User: The target is a GIY-YIG domain-containing protein from Methylococcaceae.

Target sequence: MQLELIGPFKICSAHEGNFFNLPNASKRGIYIYAIHLANMGYLATYVGETGASYSKRIKEHTVNTLSGYERIYDPDALQAGKKILLWDGLWKSNRQNCFGEFIERHNELAPIISQYVRLFDIFLLPLDSTARVRRRIESSIARHLMCQPTPISGLIDSDIRYLKKLKDEESPINVKISGSSVICGFPLNILA

Starting minibinder: MMTPKEINEFFQELFLEAVEKILKINKKIKDKKKREKYERKIGKLKAPIFFGDGDELKYPFADL

Predicted structure:
Amino acid sequence: MQLELIGPFKICSAHEGNFFNLPNASKRGIYIYAIHLANMGYLATYVGETGASYSKRIKEHTVNTLSGYERIYDPDALQAGKKILLWDGLWKSNRQNCFGEFIERHNELAPIISQYVRLFDIFLLPLDSTARVRRRIESSIARHLMCQPTPISGLIDSDIRYLKKLKDEESPINVKISGSSVICGFPLNILA
Amino acid sequence: MMTPKEINEFFQELFLEAVEKILKINKKIKDKKKREKYERKIGKLKAPIFFGDGDELKYPFADL
Repeated sequence: MQLELIGPFKICSAHEGNFFNLPNASKRGIYIYAIHLANMGYLATYVGETGASYSKRIKEHTVNTLSGYERIYDPDALQAGKKILLWDGLWKSNRQNCFGEFIERHNELAPIISQYVRLFDIFLLPLDSTARVRRRIESSIARHLMCQPTPISGLIDSDIRYLKKLKDEESPINVKISGSSVICGFPLNILA
Repeated sequence: MMTPKEINEFFQELFLEAVEKILKINKKIKDKKKREKYERKIGKLKAPIFFGDGDELKYPFADL
């Protein structure tokens, strides 16, 4: 299987415009959030997938960040290769009692959220496949990045429940990814 | 290409969707006094400034 990594994209910029109106945003597959470090290039922070469209999924992530659902790390620390948690998020059901704290801190958090949302670049790995194959490839990429030396492995989100093993009836898939060198430690070849 | 106004309008629309999600959480609060208090505070929330007047951007919108 041959895939192409494309990017970087911003959610919105004066030069590139609105990501959600770009032709690539109507595609589906694997996506990678990354930060640019001046002395290293792009480092992945999150690997995800969508069967619907990139525009729908990326918009959902952005709205979740603006609404306090997602974790927010200090954007200045991230640019120095460090993860310092500033907001743990409301995503888990047992965190609904932190809702009042988000509202009370919103004046403090708002400029940080703006900086955080604009910090990331998005890379796409378009793929038309079954949901199972898509999740297998996503999981193989994420595990590869988690096995890399720091700071690569230190910046990737490891709290995501990725697939661990193949089903008995499944055969491994050889995947070659063109353009992979743009993200530090990103795999050229994976066995999914 | 997007103008500064278009960029701000884009993020304003996303923030309105975020406020709707925040209001859904508030509706689940059983304590009526807390629910009413937070509803008033939510109604006063201001969209984060992404590009515009009175704030200097820390990120490369200035490179546009």

Expert: All structures and binding outcomes here come from computation, not from experimental measurement.

User: What does K58R do to the binder?

Expert: It leaves the predicted ranking essentially unchanged. The edit keeps the positive charge at this loop position, and neither side chain makes steady contact with the target. The starting design remains the current lead.

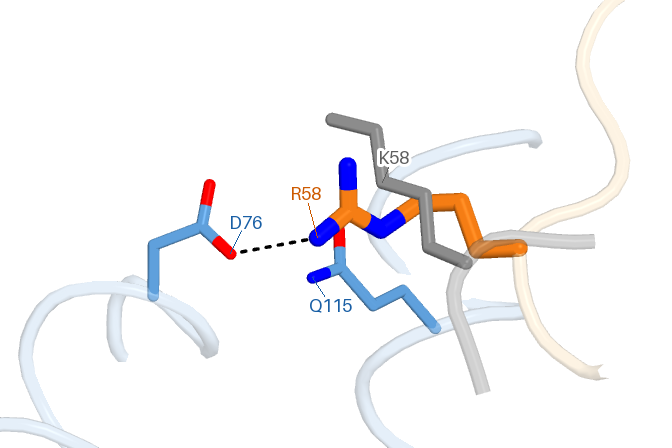
K58R near target D76 and Q115, with the old side chain gray, the new one orange and target residues blue. In every panel, a dashed line is a polar contact in that particular model; the text counts only contacts that most of the models share.

User: And I22M, in helix 1?

Expert: That comes out ahead in the prediction and becomes the current lead. Both side chains rest against target S67, F99 and F102, while binder I25 loses target Y69 and binder Y38 loses target F99. The contacts alone don't explain the gain, but a longer side chain without isoleucine's branch near the backbone may fit this aromatic patch more comfortably.

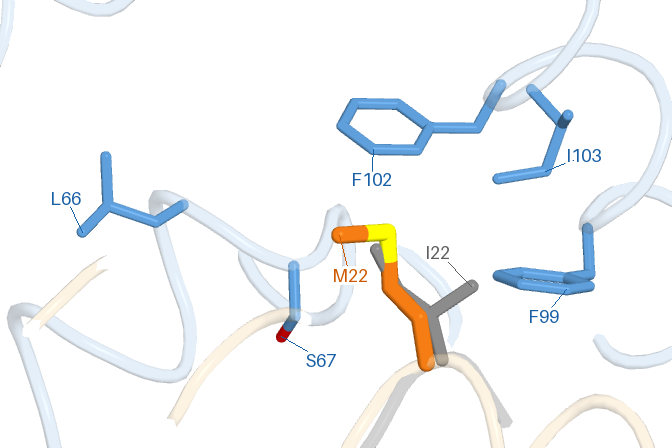
I22M among target L66, S67, F99, F102 and I103.

User: How does K21H fare next door?

Expert: It ranks level with the current lead, so K21 stays. Histidine preserves lysine's hydrogen bond to target N64 and its packing against S67 and Y69, and adds a hydrogen bond to S67. That extra bond brings no evident benefit.

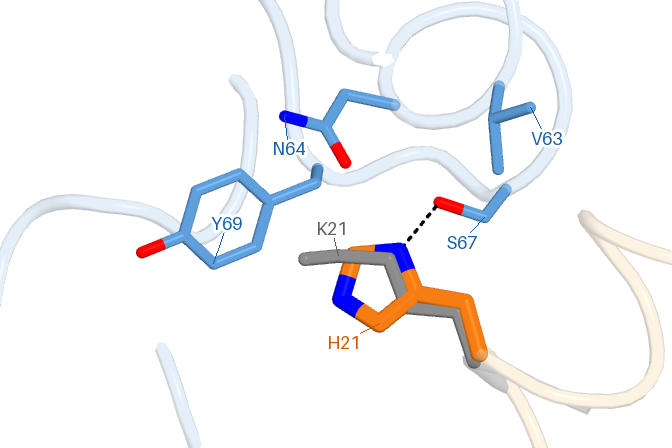
K21H with target V63, N64, S67 and Y69.

User: What about L45M, in the loop after helix 2?

Expert: The prediction hardly moves, and the edit is not kept. Leucine lies against target H106, and methionine reaches I103 as well. Either hydrophobic side chain seems adequate.

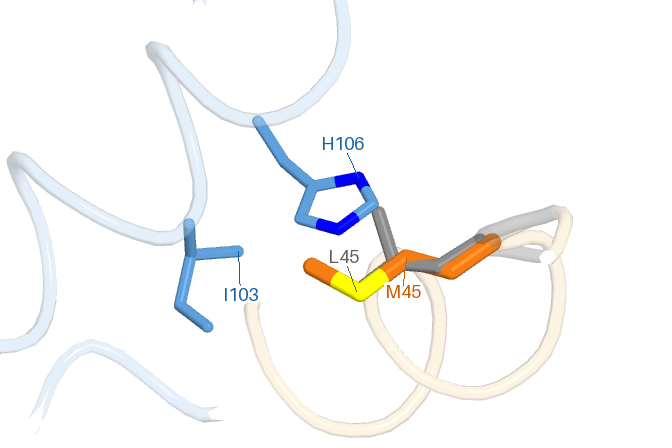
L45M beside target I103 and H106.

User: What happens with N26W in helix 1?

Expert: It is a poorer predicted binder and is dropped. Asparagine sits against target F99, whereas tryptophan only grazes it, and binder I25 regaining target Y69 doesn't compensate. The bulky ring probably cannot settle where the small amide does.

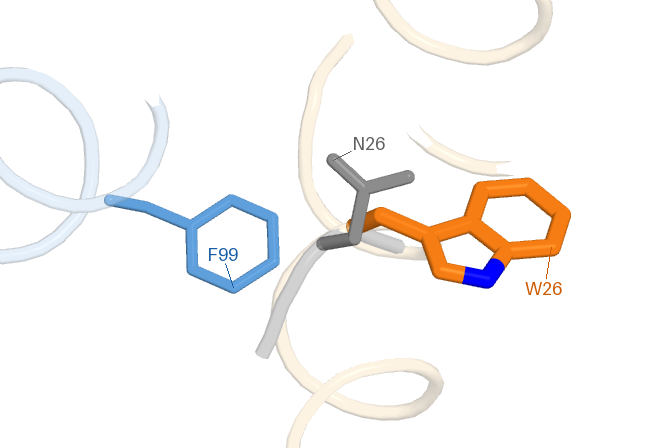
N26W next to target F99.

User: Does the loop edit I49L matter?

Expert: Not by the score, so I49 is retained. Both residues hydrogen-bond to target S114 through their own backbone, an interaction that swapping these similar side chains leaves intact.

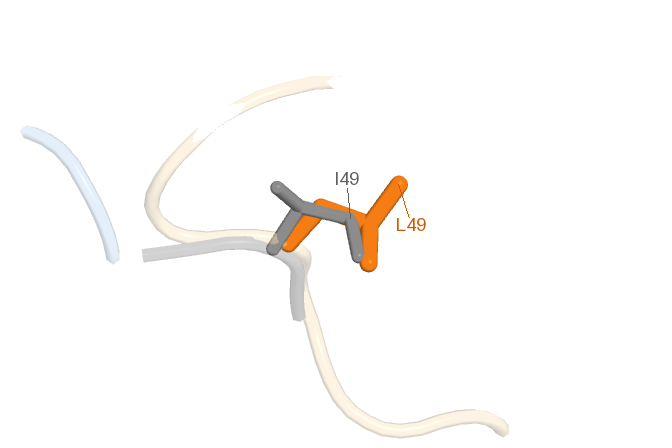
I49L, with no target residue near enough to show.

User: How about A18N, in the middle of helix 1?

Expert: It falls far behind in the prediction and is discarded. Like alanine, asparagine touches target L66 and S67, and it adds hydrogen bonds to the side chain and backbone of S67. However, binder F15 loses target H106, binder P48 loses target A110, and binder K28 comes close to the like-charged target R95. The likely reading is that a larger residue crowds this spot and shifts the binder.

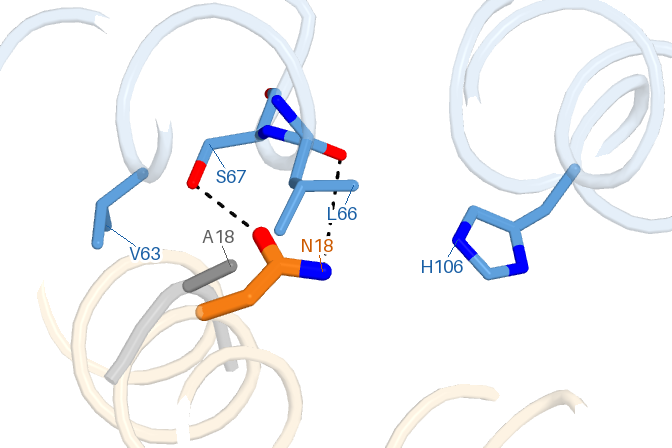
A18N with target V63, L66, S67 and H106.

User: What does F10V do, earlier in that helix?

Expert: It is superior by the score, and joins I22M in the current lead. Phenylalanine contacts target I11, C12, N18 and F20; valine keeps only C12 and N18, while binder M1 picks up target A14. A smaller side chain may let this end of the binder settle better, though the contacts don't establish why.

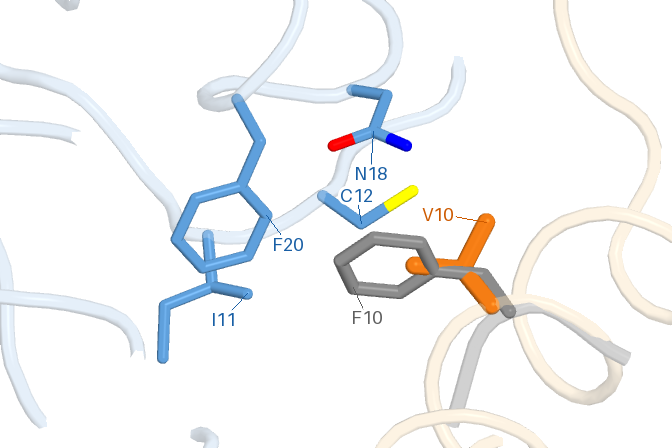
F10V near target I11, C12, N18 and F20.

User: And D63N, near the C-terminus?

Expert: The computed result is a tie, and D63 stays. This loop aspartate only brushes target S13 and A14, and asparagine has no lasting contact, so the charge appears to matter little.

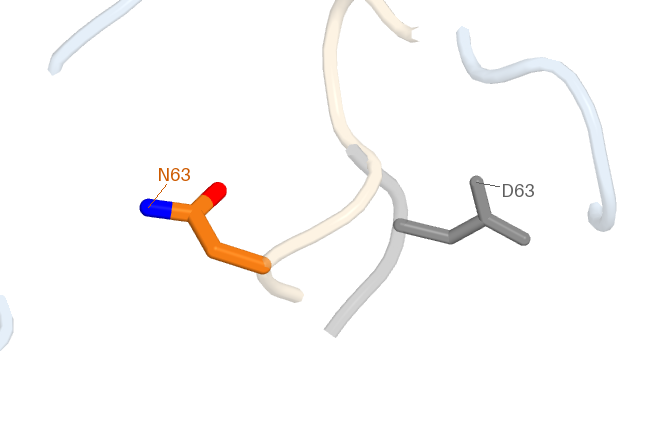
D63N, with the old binder overlaid on the new pose and no target residue near enough to show.

User: What comes of I25K in helix 1?

Expert: It ranks about the same and is not adopted. Isoleucine leans on target F99. Lysine does too, presumably through its hydrocarbon stem, while also reaching Y69 and hydrogen-bonding to Q96. Binder I29 gains contact with target F99, yet these additions bring no net advantage.

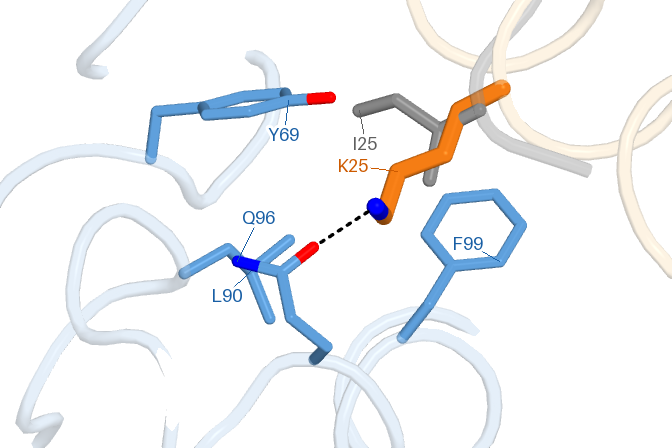
I25K with target Y69, L90, Q96 and F99.

User: How does the loop edit Y59D compare?

Expert: It is computed to be neutral, leaving the current lead as it is. Tyrosine has no stable partner on the target and aspartate merely skims A14, which may be why such a sharp change in chemistry goes unnoticed.

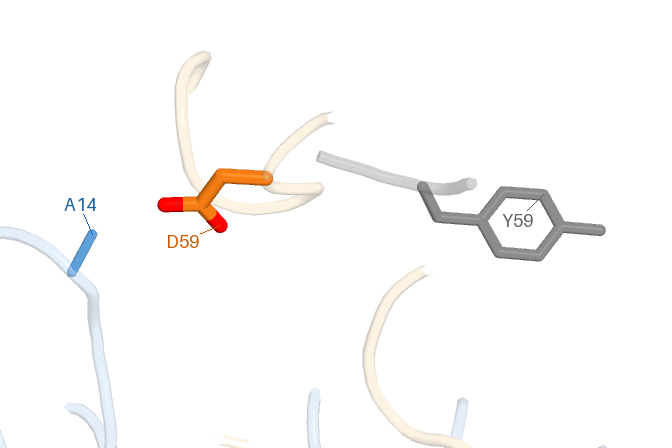
Y59D near target A14, with the old binder overlaid on the new pose.

User: Back at position 22, what about M22F?

Expert: The two come out even in the prediction, so methionine stays. Phenylalanine keeps target S67, F99 and F102 and adds I103. Elsewhere, binder L14 gains target T62 and V63 and binder I25 gains target Y69, while binder I7 and I42 lose target A14 and F99, respectively. This patch seems to welcome either long hydrophobic side chain.

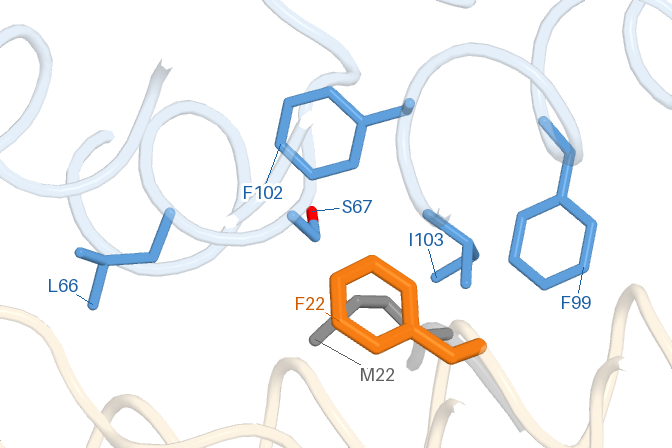
M22F among target L66, S67, F99, F102 and I103.

User: Does F50M, in the loop, change anything?

Expert: The ranking holds steady, and the edit is set aside. Methionine reproduces phenylalanine's packing against target S114 and its backbone hydrogen bond to R118, so an aromatic ring looks unnecessary here.

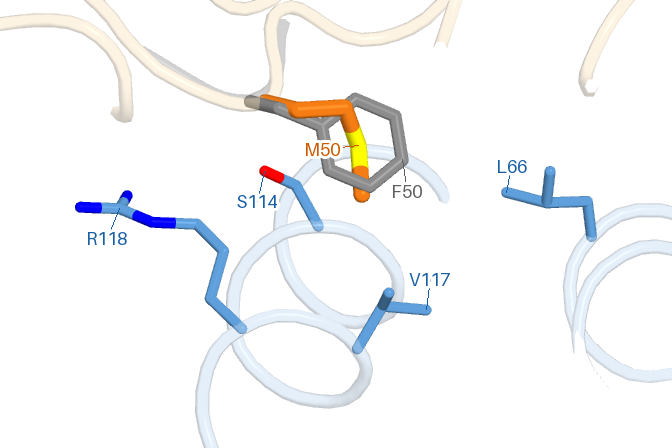
F50M with target L66, S114, V117 and R118.

User: What about F61A, further along?

Expert: It is neither superior nor inferior by the score, and F61 is kept. The ring rests on target R118, whereas alanine makes no consistent contact. That loop interaction apparently contributes little.

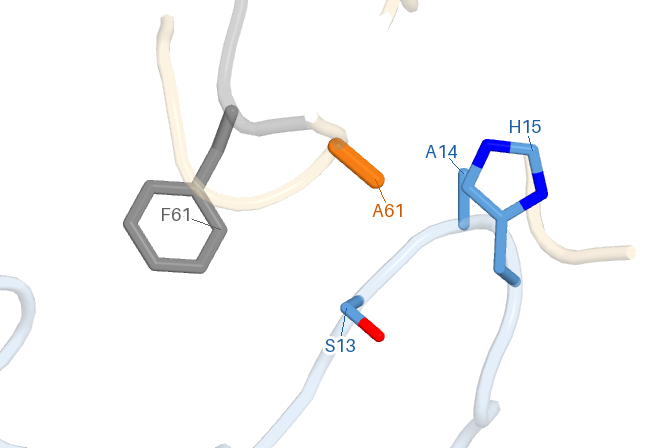
F61A near target S13, A14 and H15, with the old binder overlaid on the new pose.

User: How does A18Y fare?

Expert: It is computed to be strongly unfavorable and is rejected. Alanine tucks against target L66 and S67, but with tyrosine the prediction finds no reliable binding arrangement, so its contacts can't be read. Together with A18N, this suggests there is room only for a very small side chain.

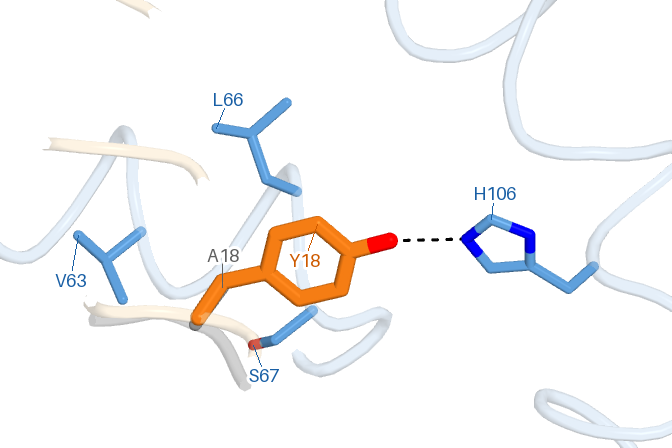
A18Y with target V63, L66, S67 and H106.

User: And I25V?

Expert: It matches the current lead in the prediction without replacing it. Valine keeps isoleucine's contact with target F99 and adds Y69, while binder M22 gains target I103 and binder I29 gains target F99. With lysine also neutral, this position looks tolerant of both size and charge.

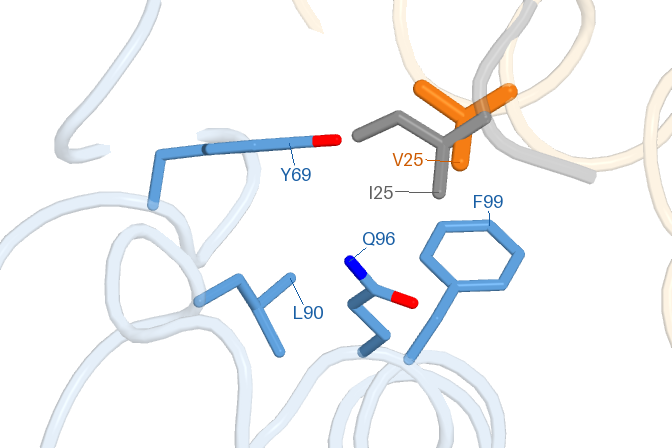
I25V with target Y69, L90, Q96 and F99.

User: What does E17D do in helix 1?

Expert: It makes no appreciable difference to the score, so E17 remains. The shorter aspartate gives up packing against target K59 but keeps the salt bridge to it, along with the V63 contact. Either acid appears able to reach the lysine.

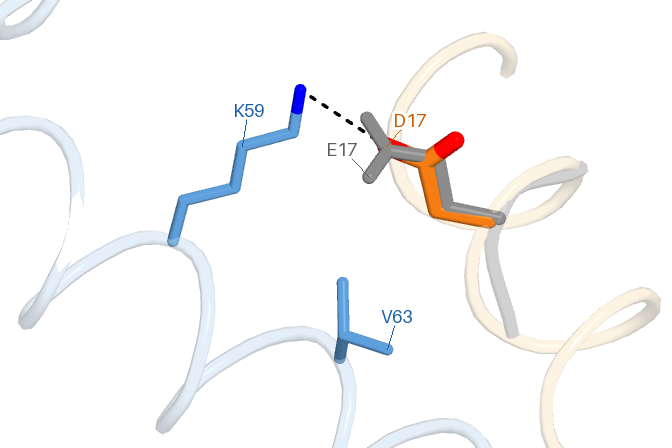
E17D beside target K59 and V63.

User: How about F50Y?

Expert: It ranks alongside the current lead and is not carried forward. Tyrosine still lies against target S114, but the backbone hydrogen bond that F50 makes to R118 disappears. That bond seems dispensable in the model.

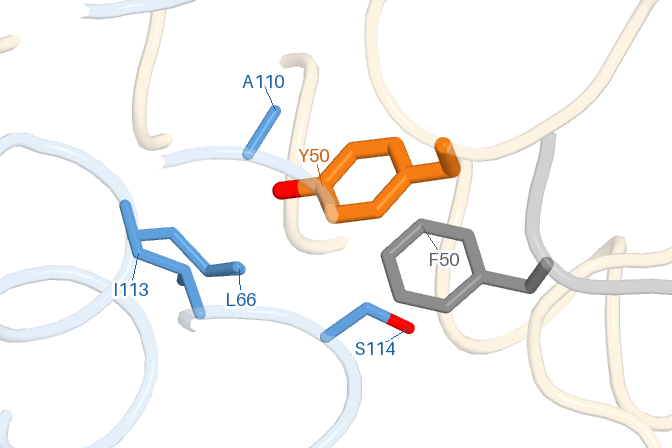
F50Y near target L66, A110, I113 and S114, with the old binder overlaid on the new pose.

User: Which design is best overall?

Expert: The one carrying I22M and F10V. It is a better predicted binder than the starting design, and its interface is modelled with confidence.

Final sequence: MMTPKEINEVFQELFLEAVEKMLKINKKIKDKKKREKYERKIGKLKAPIFFGDGDELKYPFADL

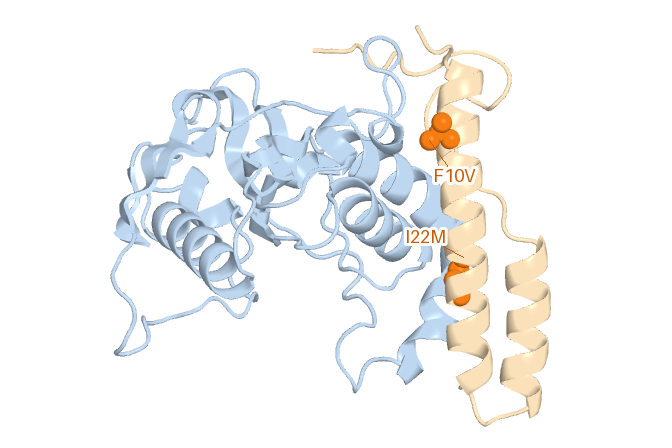
The final complex, with the target pale blue, the binder pale orange and the side chains that differ from the start as orange spheres.

User: What does this target want from a binder?

Expert: The predictions favor close-fitting side chains along binder helix 1. Position 18 should stay alanine against target L66 and S67. Position 22 suits methionine or phenylalanine against target F99 and F102, and position 10 does better with valine than phenylalanine beside target C12 and N18. Either acid at 17 pairs with target K59, and lysine or histidine at 21 hydrogen-bonds to target N64.

The modelled interface also uses binder I7, F11, L14 and F15 for hydrophobic packing, binder Y38 and I42 against target I103, and binder K37 and K41 for salt bridges to target E104, although no round tests these positions. Position 25 and the edited loop positions accept the substitutions tried, without gain.

The predictions argue against enlarging position 18 or putting tryptophan at 26. They also warn against chasing extra contacts, since added hydrogen bonds bring no computed benefit at 21 or 25 and accompany a large loss at 18.